# Substitutions in a minibinder against a Chryseobacterium DUF4968 protein

The target is a DUF4968 domain-containing protein from Chryseobacterium.

Target sequence: MKKILLILAVGLTMHSLSAQTKTFSYNMVQIVKNMNVTELATRKTKIVVNKTKNTISIIDSEFPTPYVFKIDSYCDITTPSINCMIRDTQNKLNFFSYNKNRLEIMDIAGDGTRYINIKP

Starting binder: MLEEIKSAISGLEKVFSKLPGAEKLIKFLRKVAKMAEDNSDGNEDKFKEIIFRLNPLRFAAQDLIDDNNDDDDDDELEEELSSFDLDFLLQ

In silico complex, binder last:
């Protein structure tokens, strides 16, 4: 009885932590270079944080496969503002930043992508 | 890597220079840029950490710049900037 309860408690805890996924949806993409927006596109993007796989996937309507970042440090995705470190496919460090207004993925030099929602 | 760090510092300065009350932070960024230039091979990880710790401030500052007309946000950013321990980052 006590051994079974201990196993169940550990299993439930691991499932709760490992199963959490959060999805963000945006309708405008802005390309940022040197901290300045240089391009705009009205285009659907889904951004999926998968804590089980420790990944952030960028699902862009114009591309057939997701672009996948690895989470470099644990991101607390339950807070209203999220700031964490991720790595691109070349293992280079990037910032993942989110608040109520926008989501950004930027390299250390400030080049990257901003995602926002615009109203029709 | 040194060029990326210098570019990041220059970009952070450009963002913060558009905000009132960021004079201490701009002076700090110029000091960090000089330290990175003078010590190009020795402390790359420390300069990266400084940039990582300033990114949340940069991210919040960009909201204020994009709003263009919100006086209440200046008080919140100034309070956060004044509580930020810049000397600790240089340790």
């Amino acid at each position: 009885m006590k051994k079974i309860l201990l196993i169940l408690a550990v299993g439930l805890t691991m499932h709760s932590l490992s199963a959490q996924t959060k999805t963000f949806s945006y309708n405008m993409v802005q390309i940022v270079k040197n901290m300045n927006v240089t391009e705009l596109a009205t285009r659907k993007t889904k951004i999926v944080v998968n804590k089980t796989k420790n990944t952030i996937s960028i699902i862009d309507s114009e591309f057939p496969t997701p672009y996948v970042f690895k989470i470099d440090s644990y991101c607390d995705i339950t807070t209203p503002s999220i700031n964490c470190m991720i790595r691109d496919t070349q293992n280079k460090l990037n910032f993942f930043s989110y608040n109520k207004n926008r989501l950004e993925i930027m390299d250390i030099a400030g080049d990257g992508t901003r995602y926002i929602n615009i109203k029709p | 890597m040194l060029e990326e760090i210098k570019s990041a510092i220059s970009g952070l300065e450009k963002v913060f220079s558009k905000l009132p009350g960021a004079e201490k932070l701009i002076k700090f960024l110029r000091k960090v840029a000089k330290m990175a230039e003078d010590n190009s091979d020795g402390n790359e990880d420390k300069f990266k950490e400084i940039i990582f710790r300033l990114n949340p401030l940069r991210f919040a500052a960009q909201d204020l710049i994009d709003d263009n007309n919100d006086d209440d946000d200046d008080d919140e950013l100034e309070e956060e900037l004044s509580s930020f321990d810049l000397d600790f980052l240089l340790q």

Nothing here is measured experimentally; the structures and the effects on binding are all computational predictions.

1. R58W ranks far lower than the starting binder, our first template. In the template, Arg58 on binder helix 3 lies against target Met35 and forms a salt bridge with target Glu104, despite the like charge of target Arg102 nearby. Tryptophan is bulkier and cannot make that ion pair. Either difference could matter, but the mutant cannot be placed reliably enough to tell.

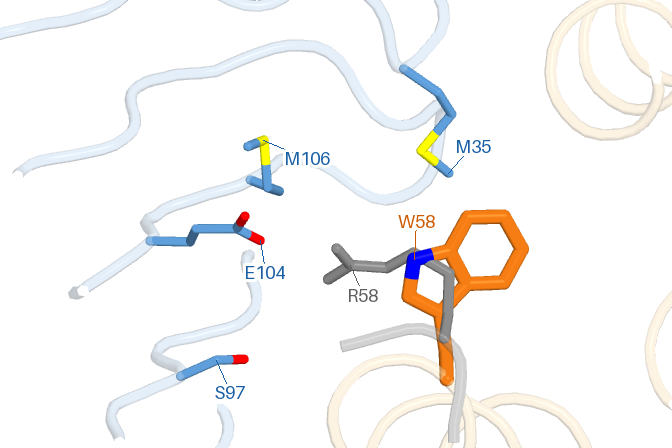
R58W laid onto the template's pose, with the old side chain gray, the new one orange and target Met35, Ser97, Glu104 and Met106 blue. Throughout, dashed lines are the polar contacts of just the one model drawn; the discussion ignores those that don't recur across predictions.

2. With F59H/Q62H, computed binding goes down sharply. On binder helix 3, Phe59 covers target Ser97, Tyr98, Asn99, Arg102 and Glu104, while Gln62 leans on that same arginine. The mutant has no dependable binding mode. Histidine's smaller, more polar ring probably covers this strand surface less well than phenylalanine, though the two substitutions cannot be separated.

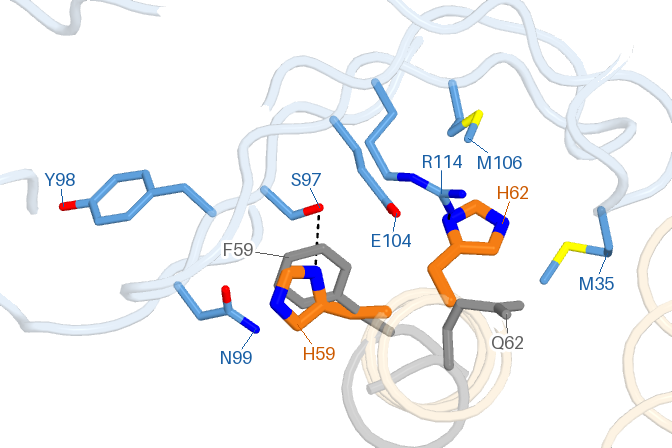
F59H/Q62H with target Met35, Ser97, Tyr98, Asn99 and Glu104.

3. R58E/F59M also ranks far below the template, and its placement is uncertain. Binder position 58 now brings a negative charge to where arginine paired with target Glu104, so attraction may turn into repulsion. Next door, methionine keeps position 59 hydrophobic but gives up the flat aromatic face.

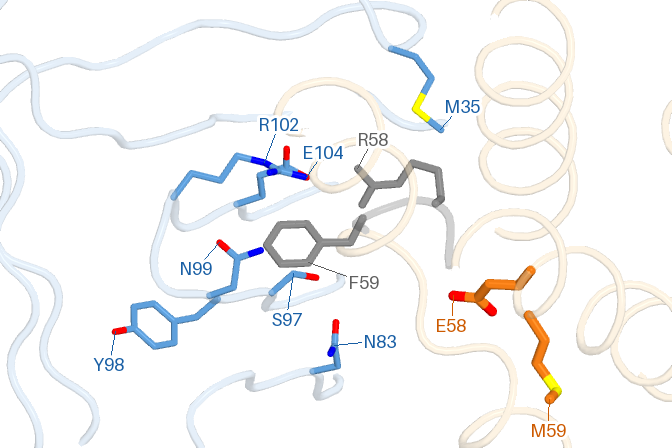
R58E/F59M overlaid on the template's pose, near target Met35, Tyr98, Arg102 and Glu104.

4. F52Y/N55W ranks lower. Earlier along binder helix 3, Phe52 rests on target Met85 and Phe95, and binder Asn55 touches target Phe95 and hydrogen-bonds to target Ser97. Adding a hydroxyl and a large indole could crowd this hydrophobic patch, but there is no trustworthy model of the mutant complex to confirm it.

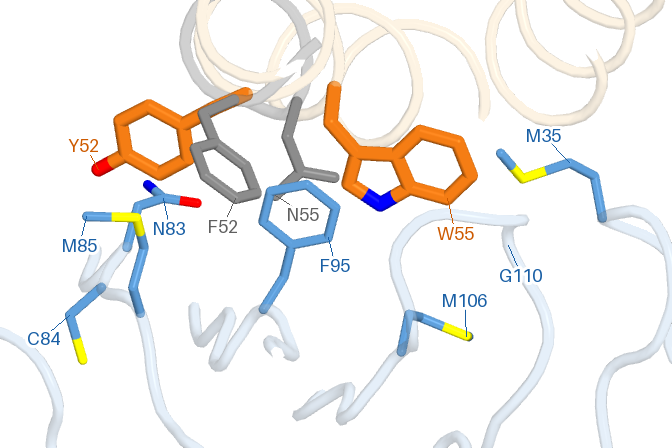
F52Y/N55W laid onto the template's pose, with target Asn83, Cys84, Met85 and Phe95.

5. Computed binding falls a long way with F52E/N55A/D63R, and no clear pose emerges. In the template, binder Asp63 on helix 3 hydrogen-bonds to target Asn99 and Asn101 and pairs with target Arg102. The mutant reverses that charge, removes the amide at 55, and offers the hydrophobic patch a carboxylate at 52. Any of these could contribute.

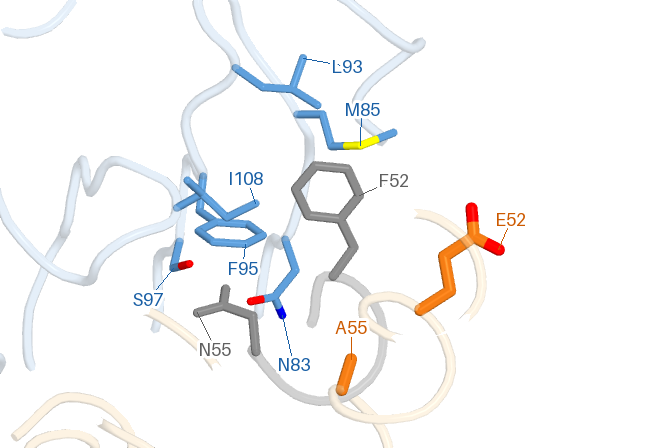
F52E/N55A superposed on the template's pose, beside target Met85, Phe95 and Ser97.

6. A8P/K48L/Q62S ranks much lower, again without a reliable pose. In the template binder, Ala8 on helix 1 only grazes target Ile108 and Ala109, and Lys48 on helix 3 has no consistent partner. Proline may disrupt helix 1, and serine at 62 may be too short to reach target Arg102.

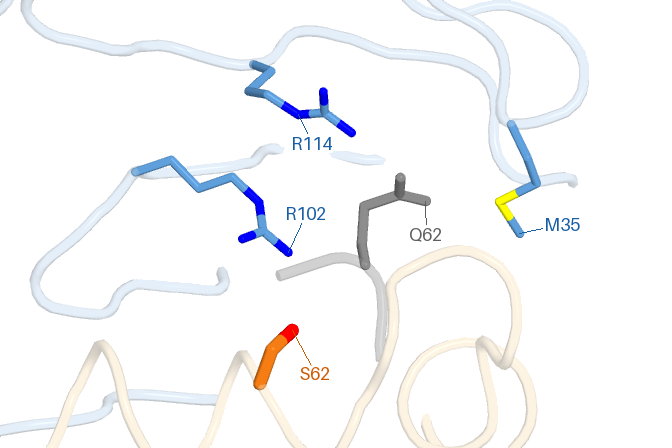
Q62S laid onto the template's pose, with target Met35, Arg102 and Arg114.

7. P56K/D63M ranks higher and becomes the template. On binder helix 3, Lys56 contacts target Asn83 as the proline did, while Met63 exchanges aspartate's polar bonds for packing against target Asn99 and Arg102. The pose shifts: binder Lys48 now pairs with target Asp72 and lies on target Tyr74, and binder Glu4 pairs with target Arg87. Binder Arg58 escapes the like charge of target Arg102, although binder Phe52 and Asn55 lose their respective contacts with target Phe95 and Ser97. Removing a proline from the main binding helix plausibly lets it seat better, but Met63 may contribute too.

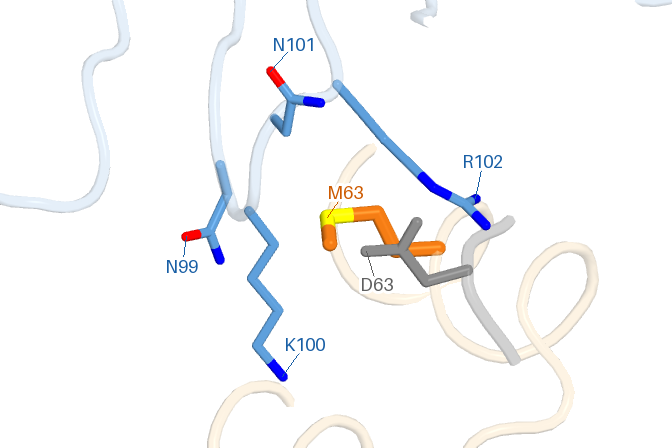
D63M with target Asn99, Lys100, Asn101 and Arg102.

8. G11I leaves computed binding about the same and is not kept. Gly11 on binder helix 1 hardly reaches target Ile108, whereas isoleucine meets target Met35 and Ala109, and binder Ser7 gains a hydrogen bond to the target's Ile108 backbone. These gains may be offset, since binder Val15 leaves target Met35 and binder Glu4 loses its salt bridge.

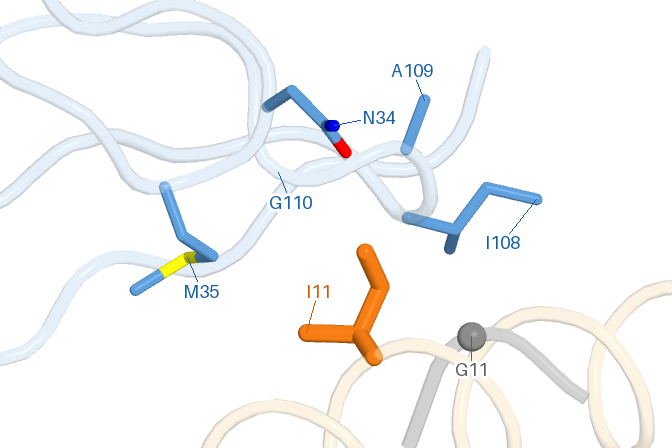
G11I, with the template laid onto the mutant's pose, near target Met35, Ile108 and Ala109.

9. D45S/E49L/D67N ranks about level with the template, which stays. Of these binder helix 3 positions, 45 still only brushes target Tyr74 and 67 still has no steady contact. Binder Leu49 settles against the tyrosine as binder Lys48 leaves it, and binder Asp66 gains packing on target Arg102. It looks like an even trade, suggesting that the three replaced acids matter little here.

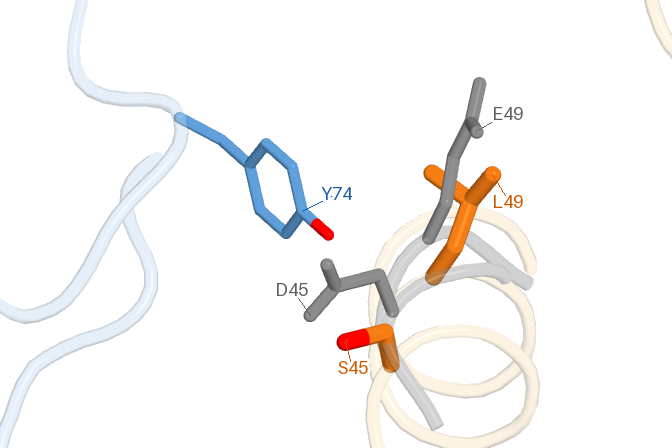
D45S/E49L beside target Tyr74.

10. N55F makes little difference to the ranking and is not carried forward. The ring keeps the contact with target Phe95 and also reaches target Ile108, while binder Gln62 meets target Met35. Binder Arg58 gives up target Glu104, and the like charge of target Arg114, for hydrogen bonds to the target backbone at Asp107 and Ile108. Binder Glu4 also loses its salt bridge, so gains and losses may cancel.

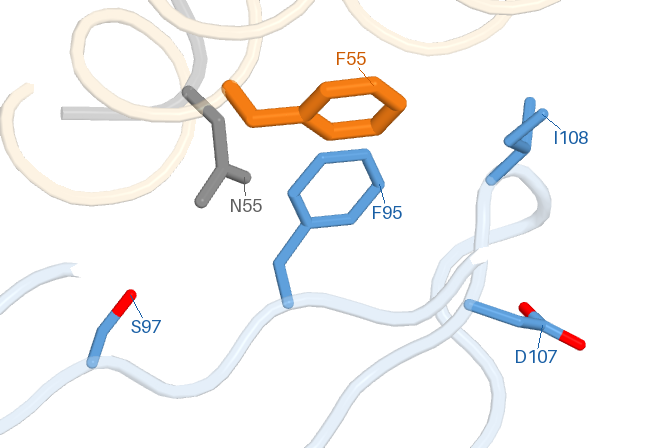
N55F with target Phe95, Ser97, Asp107 and Ile108.

11. With E4D/E49K/R58Y, computed binding drops steeply and the pose is undetermined. Aspartate shortens the binder's reach toward target Arg87, lysine reverses a charge beside target Tyr74, and tyrosine cannot form the salt bridge to target Glu104. Given R58W, losing the binder's arginine is the natural suspect, though it is not isolated here.

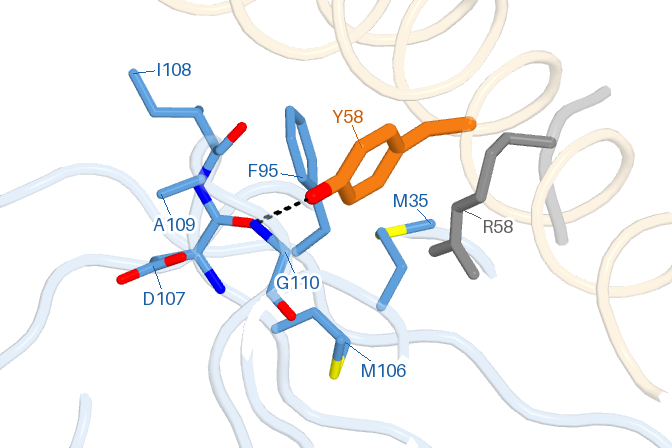
R58Y among target Met35, Met106, Asp107 and Ile108.

12. Computed binding goes up with N55M, which becomes the template. Methionine stays on target Phe95, and binder Phe52 gains contact with target Cys84. Binder Arg58 switches to the target backbone at Asp107 and Ile108, and binder Glu4 loses target Arg87. Both of those changes also occur with N55F, so they are unlikely to explain the gain alone. A flexible hydrophobic chain probably fits here better than either an amide or a rigid ring.

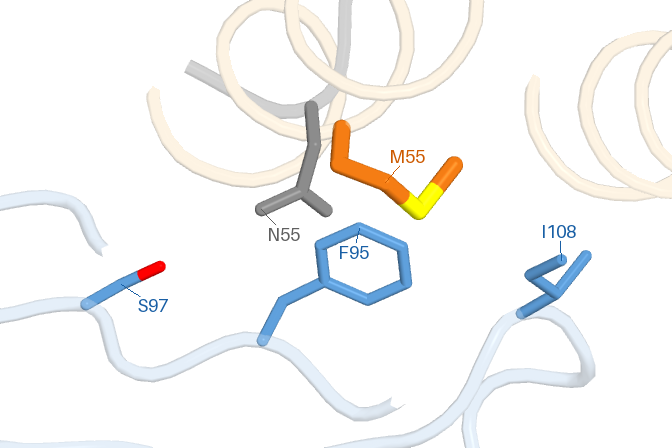
N55M with target Phe95, Ser97 and Ile108.

13. F52S/D67Q ranks far lower. Binder Phe52 by now spans target Tyr74, Asn83, Cys84 and Met85, and serine retains only a glancing contact with the methionine. Binder position 67 just skims target Asn101 before and after, so the lost aromatic packing is the likelier cause.

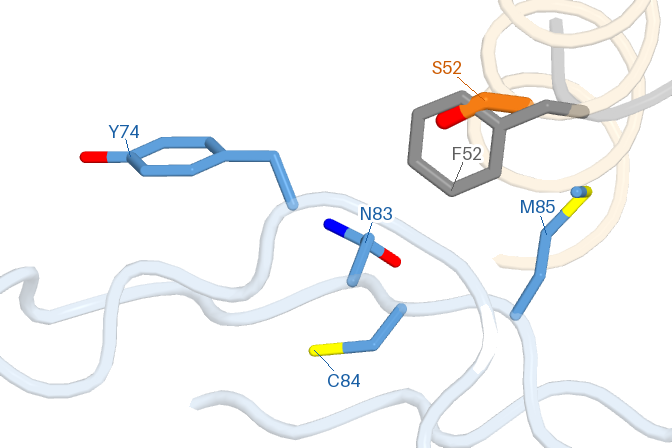
F52S with target Tyr74, Asn83, Cys84 and Met85.

14. E4V/F52E/F59S sends computed binding far down, leaving no credible pose. The binder loses both the Phe52 ring near target Met85 and the Phe59 ring over target Ser97, Tyr98, Asn99 and Glu104. Polar replacements presumably cannot supply that packing. The effect of changing binder Glu4, which lies against target Ile108, cannot be separated out.

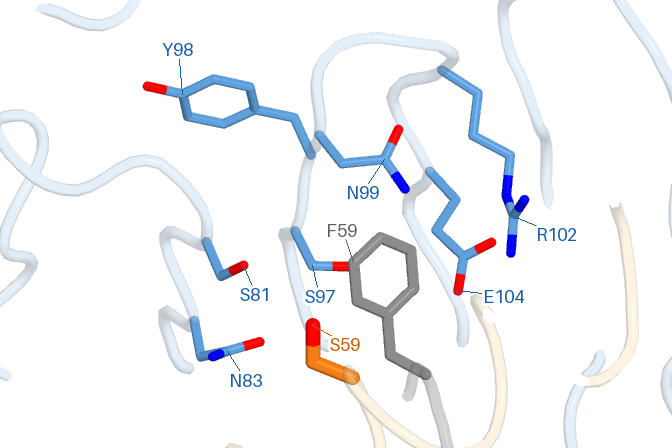
F59S with target Ser97, Tyr98, Asn99, Arg102 and Glu104.

15. The E49G mutant ranks lower. Binder Glu49 makes only marginal contact with target Tyr74, and glycine actually gains a backbone hydrogen bond to it, so the contacts do not explain the result. Glycine's flexibility may destabilize helix 3, which would fit the tolerance of helix-friendly leucine in mutant 9.

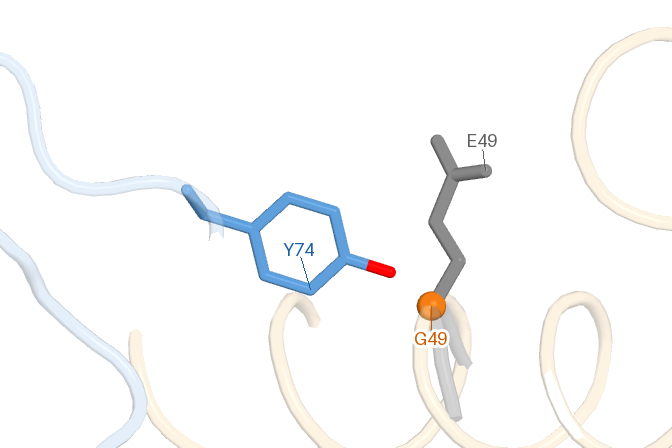
E49G beside target Tyr74.

16. S7E/I26L/D74M ranks higher and is kept. On binder helix 1, Glu7 lies against target Ile108, which serine scarcely reached, while binder Val15 loses target Met35. Binder positions 26 on helix 2 and 74 on helix 4 have no steady target contact before or after. The longer side chain at 7 is the visible candidate, but effects on the binder's own fold are also possible.

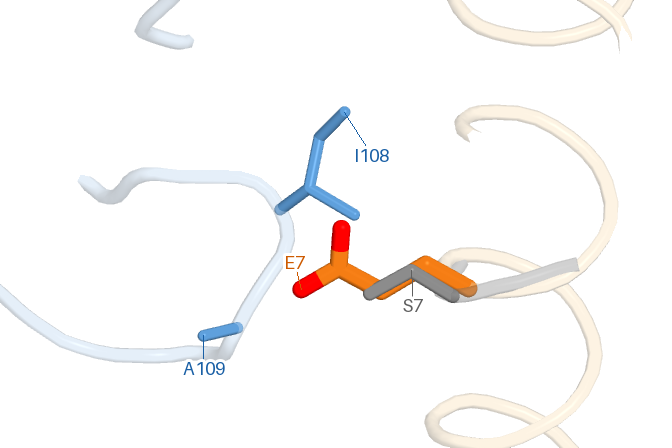
S7E with target Ile108 and Ala109.

The best design overall is mutant 16, which carries S7E/I26L/N55M/P56K/D63M/D74M. It ranks far higher than the starting binder, and its interface is predicted with confidence.

Final binder: MLEEIKEAISGLEKVFSKLPGAEKLLKFLRKVAKMAEDNSDGNEDKFKEIIFRLMKLRFAAQMLIDDNNDDDDMDELEEELSSFDLDFLLQ

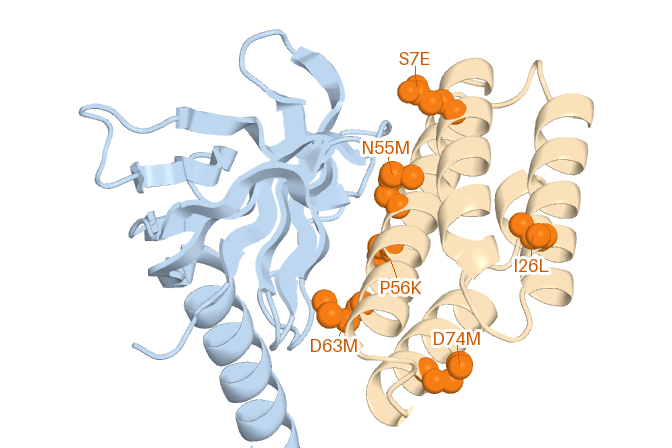
The final complex, with the target pale blue, the binder pale orange and the side chains that differ from the start as orange spheres.

Against this target, the predictions favor an intact helix 3 laying hydrophobic side chains across the target's strands. They favor phenylalanine at binder position 52, against target Tyr74 and Asn83 to Met85, and at 59, over target Ser97 to Asn99, although neither is ever changed alone. Between these patches, binder Ile51 and Met55 cover target Phe95, and methionine is preferred at 55 to asparagine or phenylalanine. Arginine is favored at 58, where it can lie along target Met35 while donating hydrogen bonds.

Around this core, the best model pairs binder Lys48 with target Asp72 and binder Asp66 with target Arg102, and sets binder Glu4 and Glu7 against target Ile108. Binder Lys56 and Met63 are favored as a pair. The predictions argue against replacing Arg58, putting polar side chains at 52 or 59, or introducing proline or glycine into the contacting helices. Extra hydrophobic contact at the edges, as at binder positions 11 and 49, comes with losses elsewhere and leaves computed binding about where it was.